Client: I have a nanobody design against a helix-turn-helix transcriptional regulator from Pseudomonadota, possibly just one domain of that protein.

The target sequence is: MTTCCEAKESTVAPAIDADELALLCKALAHPARVELLNYLSAFGACYFGSLTDVLPLAASTISQHVSVLKQAGLITGSANEQRVYYCVNAERLAQLKQMIANL

The starting nanobody is: EVQLVESGGGVVQPGGSLRLSCVASRISSGLYIMAWYRQTPGNQRDWLATIFNDGRTYYADSVKGRFTVSRDNAKNTVYLQMNSLRPEDTALYYCRDLVTDYWGQGTLVTVSS

Co-folded model of the target and the binder:
């Protein structure tokens, strides 16, 4: 005896932007950058201070990691003599979470 | 492989403007997420700006408000409009495809009186 599944209206999710997801995943494809983003996310606001207090890495190496996160749009901030601060781009992070959930 | 070719560099006086172009060739699917960098001798390449497929942009603090990145997908071209140029903007300027990590050859910008 055949059981028939009811046809249900469905909303087709928007296609995932593969370029965007790939960029965001690549930006996080290093343990130091995952740790950085996780640490900064915990504040809910901008972190004021040196990231050398957060990671056991040389300042130049941390700068390289920060640049990768910035160019992907995951963080913003400044680290010049007048200002040292870092903020998570919450909208961008939410975008990443949504894209991952829709895989 | 992707070839990225920068152009539009040159000599300009302080306060002047230049527009750099980055043309992508041998791309089967067009431009991806593109970025501009610059480099002075003995230093790492500094990130300046990123432009996404949908036109969203991010800028480094050092150039925000003076530089504008844009794209023309029909021409497979990304532009960097540089205004209010200063001597410290003198550098070799590169474009980069952030998805494939390919770099262009660079175009030299010299800001001097």
């Amino acid at each position: 005896m055949t059981t028939c599944c009811e046809a249900k209206e469905s909303t087709v999710a928007p296609a995932i932007d593969a370029d965007e997801l790939a960029l965001l995943c690549k930006a996080l494809a290093h343990p130091a950058r995952v740790e950085l983003l996780n640490y900064l996310s915990a504040f809910g606001a901008c972190y004021f201070g040196s990231l050398t207090d957060v990671l056991p890495l040389a300042a130049s190496t941390i700068s390289q990691h920060v640049s990768v996160l910035k160019q992907a749009g995951l963080i913003t901030g400044s680290a010049n003599e007048q200002r040292v601060y870092y903020c998570v781009n919450a909208e961008r992070l939410a975008q990443l979470k949504q894209m991952i959930a829709n895989l | 492989e992707v070839q990225l070719v920068e152009s539009g560099g040159g000599v300009v006086q302080p306060g002047g403007s230049l527009r750099l172009s980055c043309v992508a060739s041998r791309i089967s699917s067009g431009l991806y997420i593109m970025a501009w960098y610059r480099q002075t001798p003995g230093n790492q390449r500094d990130w300046l700006a990123t432009i996404f497929n949908d036109g969203r942009t991010y800028y480094a603090d050092s150039v925000k408000g003076r530089f504008t990145v844009s794209r023309d997908n029909a021409k497979n071209t990304v532009y960097l409009q540089m205004n209010s140029l200063r001597p410290e903007d003198t550098a070799l300027y590169y474009c980069r495809d952030l998805v494939t990590d390919y770099w262009g050859q660079g175009t030299l910008v010299t800001v001097s009186s």

How does it sit?

Consultant: Every structure and outcome here comes from computational prediction, and none is measured. Numbering runs sequentially along each chain, not by an antibody scheme.

The nanobody lies against a largely helical surface. Its CDR1 residue I33 rests on the target's D19, E20 and L23. In CDR2, F52 covers the target's E20, L23 and R92, and R56 forms a salt bridge with E20. CDR3 holds the target's K26 through the backbones of L98 and V99 and the charge of D101. The target's Q71 makes hydrogen bonds with the binder's Y37 and T50 and lies against its W47.

Client: The first step is L98V, in CDR3. How does it fare?

Consultant: It ranks lower than the starting design. The binder's L98 fits against the target's L23 and Q71 while its backbone bonds to K26. With valine, no reliable binding arrangement emerges. Valine is shorter and branches right beside the backbone, so it may suit this spot poorly. Leucine stays.

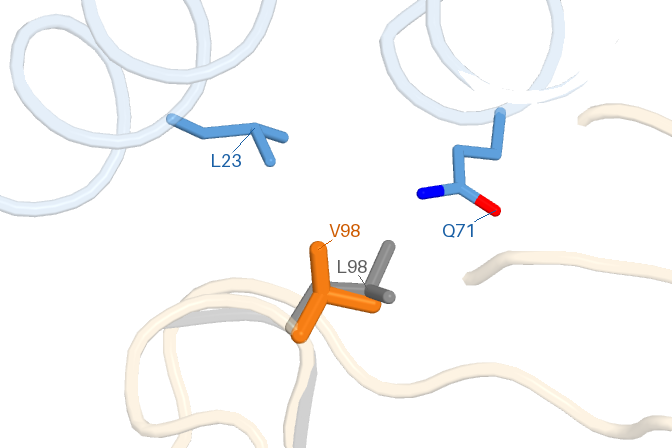
L98V laid onto the earlier pose near the target's L23 and Q71, with the old side chain gray, the new one orange and target residues blue. Each close-up shows one of several predicted models, with close polar atoms joined by dashes; the description keeps to bonds found in a majority of the models.

Client: What about T100N, in the same loop?

Consultant: The ranking is essentially unchanged. The binder's T100 only grazes the target's K26, and asparagine makes no consistent contact. Exchanging small polar residues at the margin seems to matter little, and the mutation is not kept.

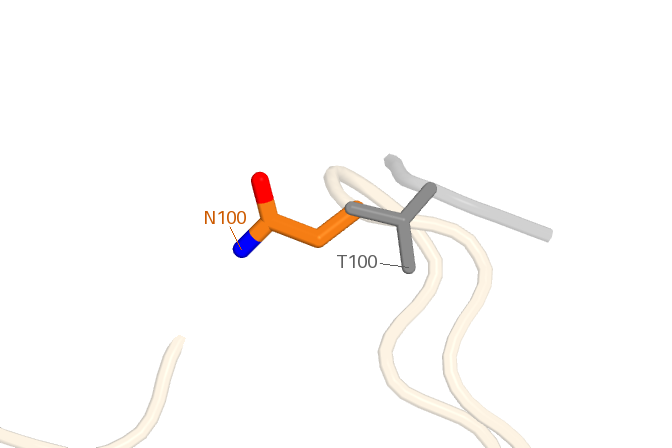
T100N, with no target residue near enough to be drawn.

Client: And Y58L, in CDR2?

Consultant: That ranks higher and becomes the best design so far. The tyrosine leans on the target's G73, whereas leucine lightly brushes K70, Q71, A72 and G73. A smaller side chain may let the surrounding surface settle more comfortably, though such faint contacts do not really explain the gain.

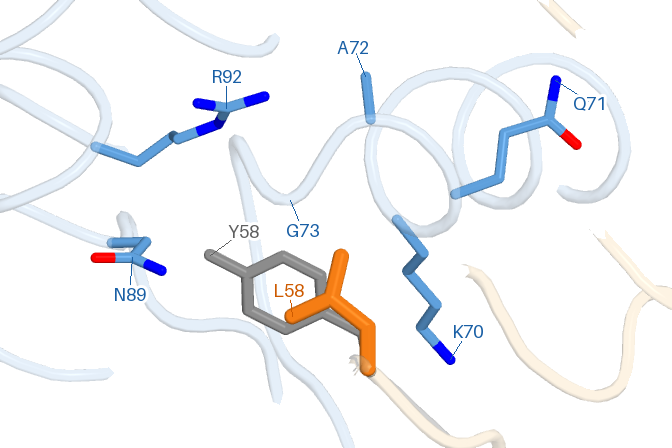
Y58L beside the target's K70, Q71, A72, G73, N89 and R92.

Client: What does L98V do now that L58 is in place?

Consultant: It is predicted to destabilize the complex greatly. Here the binder's L98 touches the target's L23 and keeps its backbone bond to K26, and valine again leaves the nanobody without a dependable pose. The change in CDR2 does not make it tolerable.

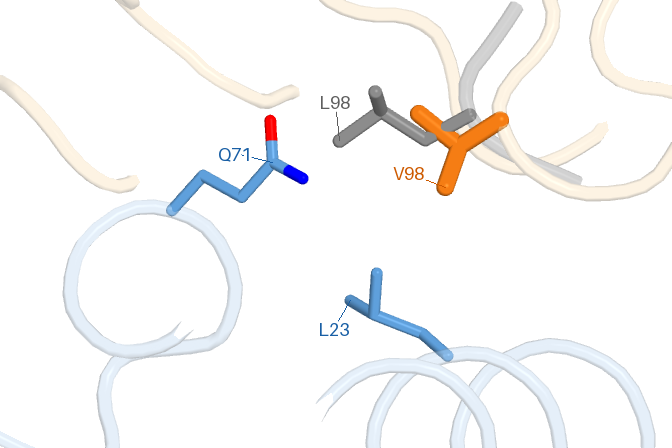
L98V near the target's L23 and Q71.

Client: How does N53V, in CDR2, compare?

Consultant: It ranks far lower. In the best design so far, the binder's N53 donates a hydrogen bond to the target's D19. Valine has no side-chain donor and would put a greasy group beside a carboxylate, which may be why no convincing complex appears. N53 remains.

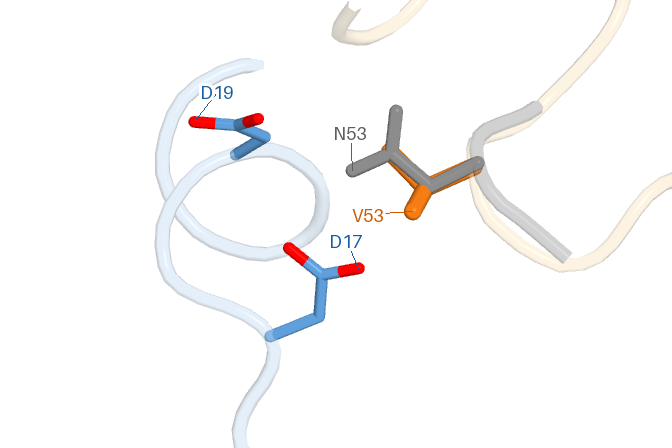
N53V laid onto the earlier pose, near the target's D17 and D19.

Client: What happens with I33L, in CDR1?

Consultant: This variant is expected to be a much weaker binder. The binder's I33 nestles against the target's D19, E20 and L23, but with leucine the placement becomes uncertain. The two side chains are equal in size and similarly hydrophobic, so shape is the likely issue, and isoleucine is retained.

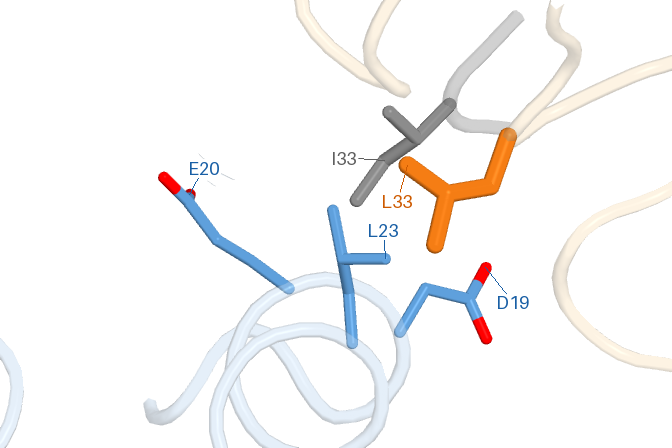
I33L with the target's D19, E20 and L23.

Client: Suppose two mutations come together, N53S+L98V?

Consultant: The pair ranks much lower and is dropped. The original binder residues supply a hydrogen bond to the target's D19 and contacts with L23 and K26, while the variant has no trustworthy pose. L98V already does that alone, so this step says little about serine.

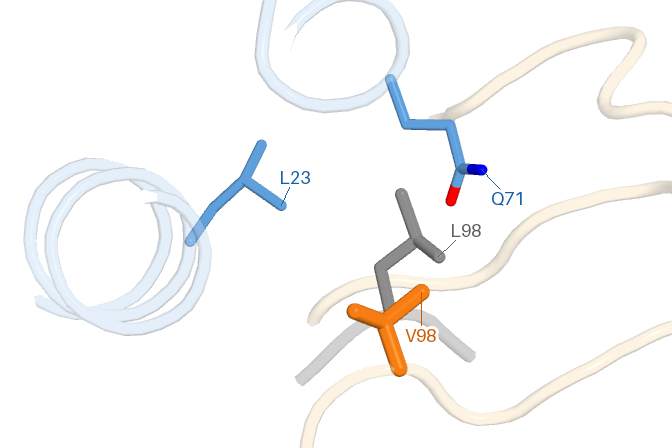
The L98V mutation of this pair, near the target's L23 and Q71.

Client: What does N53D give?

Consultant: A large destabilization is predicted, with no well-defined complex. Aspartate has nearly the shape of asparagine but trades the donor that bonds to the target's D19 for a negative charge. With the target's D17 and E20 also nearby, repulsion is plausible. Like the valine result, this suggests that the amide of N53 matters.

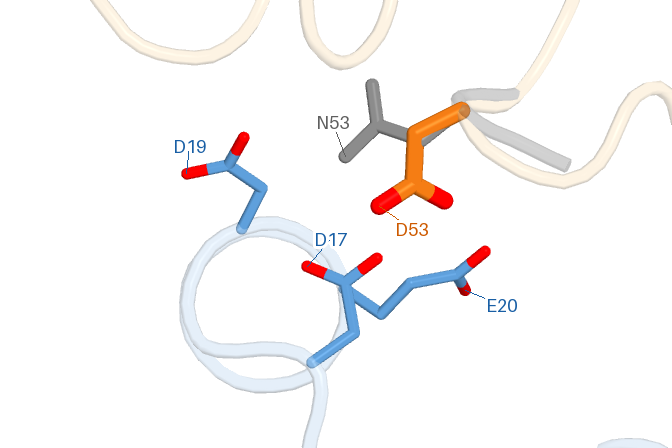
N53D laid onto the earlier pose, near the target's D17, D19 and E20.

Client: And L98A?

Consultant: It ranks lower than the best design so far. Alanine preserves the backbone bond to the target's K26 but loses the contact with L23, which probably accounts for the drop. It does hold a pose where the larger valine does not, so size cannot be everything. Leucine seems to offer both reach and freedom from branching beside the backbone, and it stays.

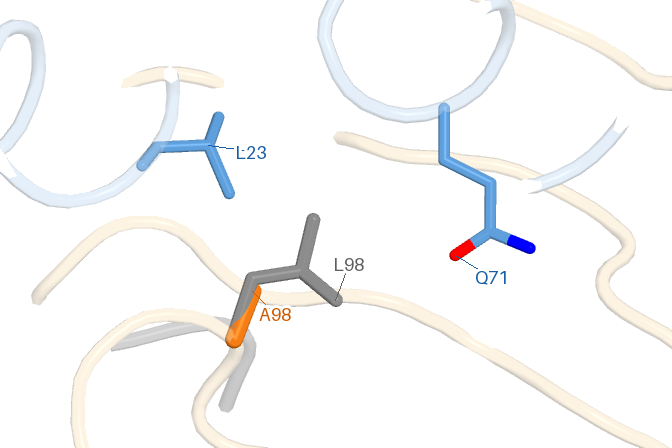
L98A near the target's L23 and Q71.

Client: How about D101Q, in CDR3?

Consultant: Weaker binding is expected, so it is not adopted. The binder's D101 forms a salt bridge with the target's K26, which neutral glutamine only just reaches. The backbone bond from L98 to K26 also goes, as do the binder's D61 contact with the target's S78 and a like-charge approach between the binder's D54 and the target's E20. The salt bridge may help hold the lysine where the loop backbone can meet it.

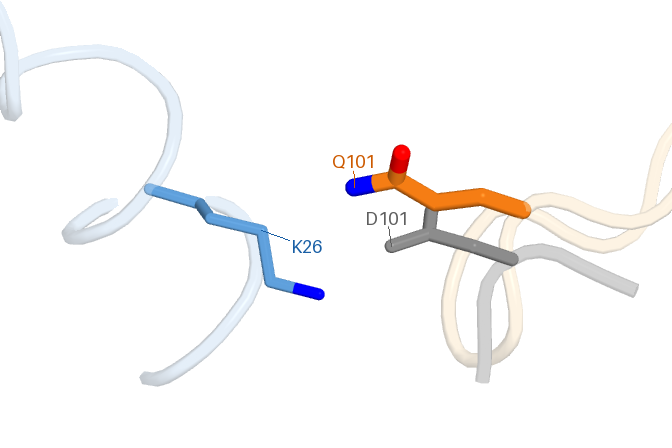
D101Q beside the target's K26.

Client: What is the outcome of I33N+T50Y, across CDR1 and CDR2?

Consultant: Together they rank far lower, and neither is kept. The binder's I33 sits on the target's D19, E20 and L23, and T50 bonds to the backbone of Q71. The variant finds no stable placement. Asparagine removes hydrophobic surface and tyrosine adds a big ring where a small hydroxyl residue fits, so either could be responsible.

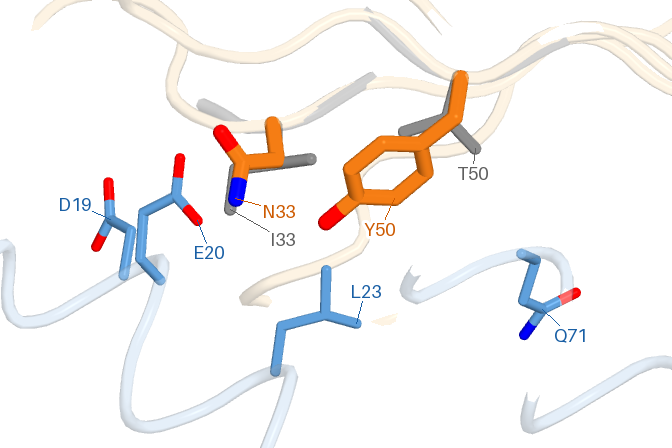
I33N+T50Y laid onto the earlier pose, with the target's D19, E20, L23 and Q71.

Client: And N53S+D101G?

Consultant: The prediction is a far less stable complex, with no credible pose. The mutations alter both the binder's hydrogen-bond partner for the target's D19 and its salt-bridge partner for K26. Serine may be too short, and glycine has no charge and loosens the backbone. Their effects cannot be separated, and both original residues stay.

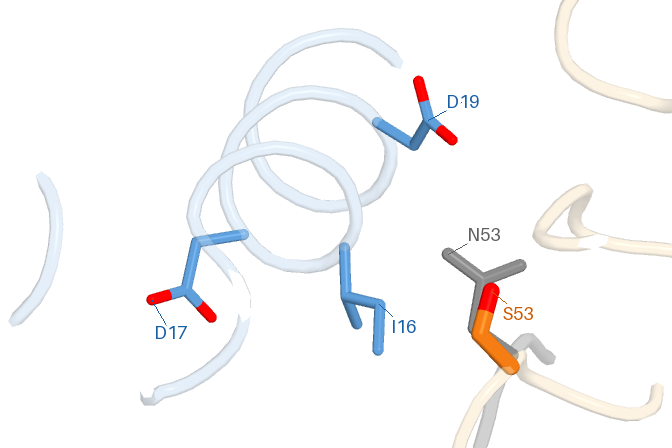
The N53S mutation of this pair, near the target's I16, D17 and D19.

Client: What about V99I+T100N, in CDR3?

Consultant: This combination ranks higher and is now the best design so far. The binder's V99 touches the target's D19 and bonds through its backbone to K26. Isoleucine keeps both, and its extra carbon also reaches L23. N100 skims K26, where threonine has no lasting contact in the preceding design. Since T100N alone makes no difference on the starting design, I99 is the likelier contributor, but it is not tried separately.

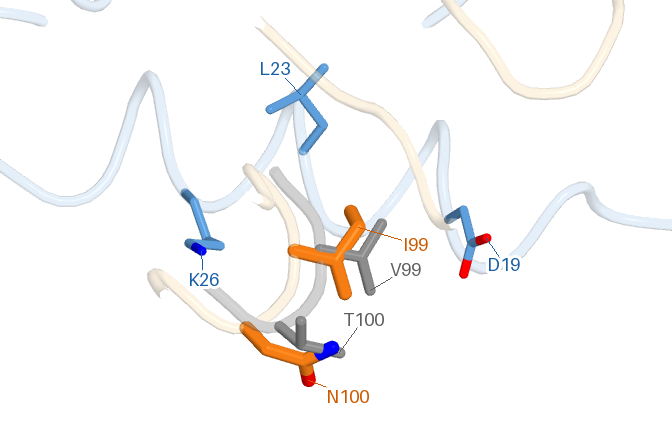
V99I+T100N with the target's D19, L23 and K26.

Client: How does I33V do on that design?

Consultant: It ranks much lower, so I33 stays. Valine touches the target's D19 and L23 just as isoleucine does here, but the hydrogen bond from the binder's N53 to D19 disappears. The direct contacts do not explain so large a fall. Taken with I33L, it suggests that both the length and the branching of isoleucine help seat this region.

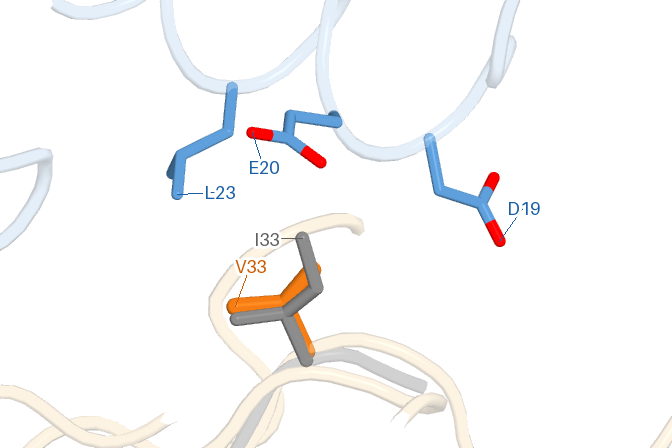
I33V with the target's D19, E20 and L23.

Client: What does R96I do, at the base of CDR3?

Consultant: It is predicted to stabilize the complex, and it carries forward in the best design so far. The binder's R96 hardly meets the target's Q71, and isoleucine has no regular contact at all. The gains lie elsewhere: the binder's L98 now rests on Q71, and its framework residue Q44 meets the target's S60. Removing a long, charged side chain may let its neighbors approach more closely.

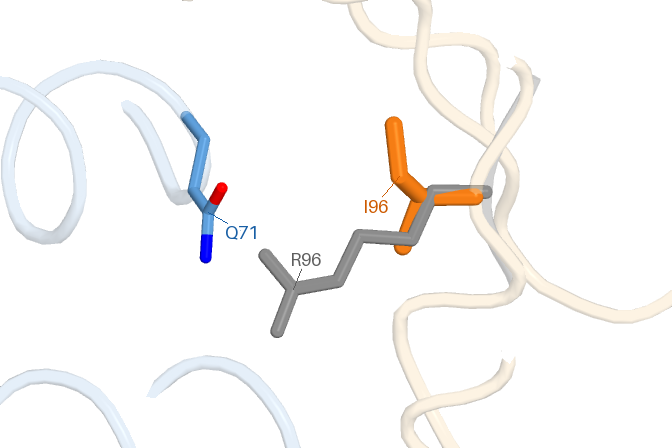
R96I near the target's Q71.

Client: And F52Y, in CDR2?

Consultant: Expect a much weaker binder. The binder's F52 spans the target's E20, L23 and R92. Tyrosine keeps E20 and R92 and even adds a hydrogen bond to R92, but it loses L23. Accommodating the hydroxyl may draw the ring off that hydrophobic contact, a loss the new bond apparently does not repay. Phenylalanine remains.

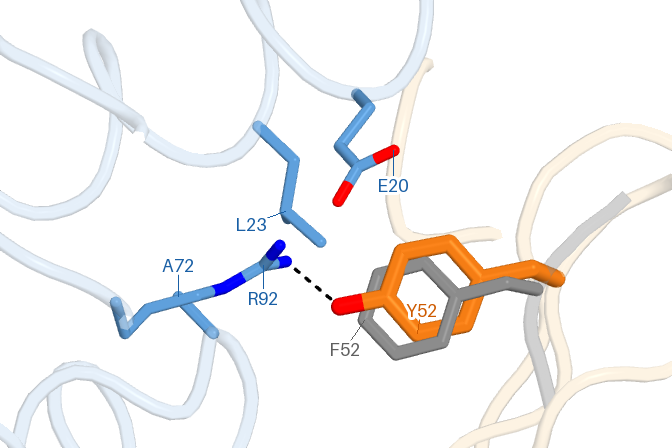
F52Y among the target's E20, L23, A72 and R92.

Client: What happens with D101Q on the current design?

Consultant: It ranks far lower and is again set aside. Without the binder's salt bridge to the target's K26, this time there is no reliable pose. The accumulated mutations do not appear to make that charge dispensable.

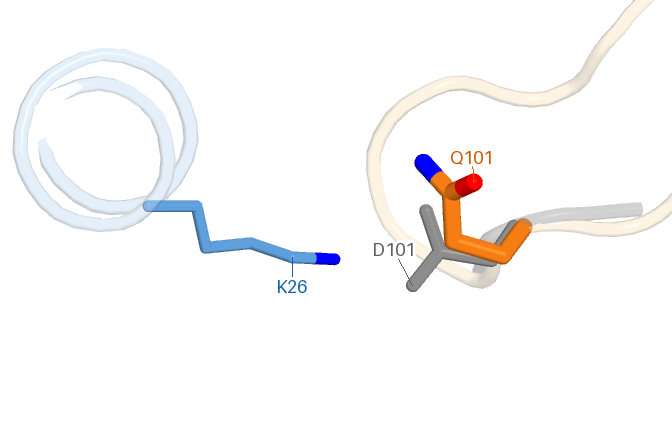
D101Q near the target's K26.

Client: Which design comes out best overall?

Consultant: The one carrying Y58L+R96I+V99I+T100N. It ranks far higher than the start, and its interface is predicted with confidence.

Its sequence is: EVQLVESGGGVVQPGGSLRLSCVASRISSGLYIMAWYRQTPGNQRDWLATIFNDGRTLYADSVKGRFTVSRDNAKNTVYLQMNSLRPEDTALYYCIDLINDYWGQGTLVTVSS

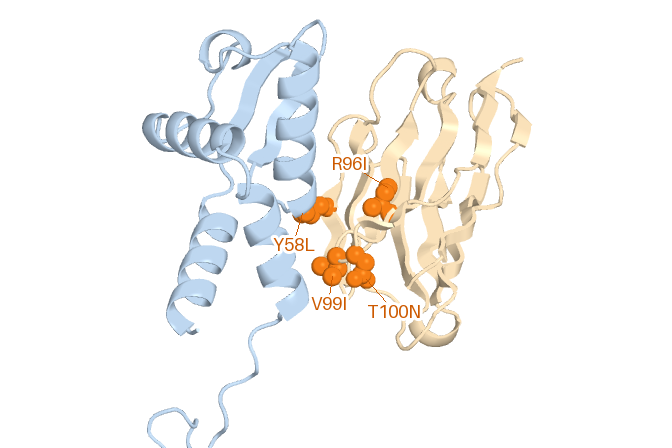
The whole final complex, with the target pale blue, the binder pale orange and the side chains that differ from the start as orange spheres.

Client: So what does this target want from a binder?

Consultant: The predictions favor closely fitted hydrophobic side chains around the target's L23: isoleucine at binder position 33, phenylalanine at 52 and leucine at 98. Isoleucine at 99 belongs to a favorable pair, although its L23 contact does not persist in the final model.

They also favor matched polar partners. The target's D19 takes a hydrogen bond from the binder's N53, and its K26 takes the negative charge of D101 and backbone bonds from positions 98 and 99. The final model also has the binder's R56 paired with E20, Y37, W47 and T50 around Q71, Q44 at S60 and Q64, and D61 bonded to Y85, though none of these is tested alone.

There is room for change at the margins, where smaller, nonpolar side chains are favored at binder positions 58 and 96, and 100 accepts threonine or asparagine. The predictions argue against a hydrophobic or acidic residue at 53, losing the charge at 101, and even conservative swaps at 33, 52 and 98.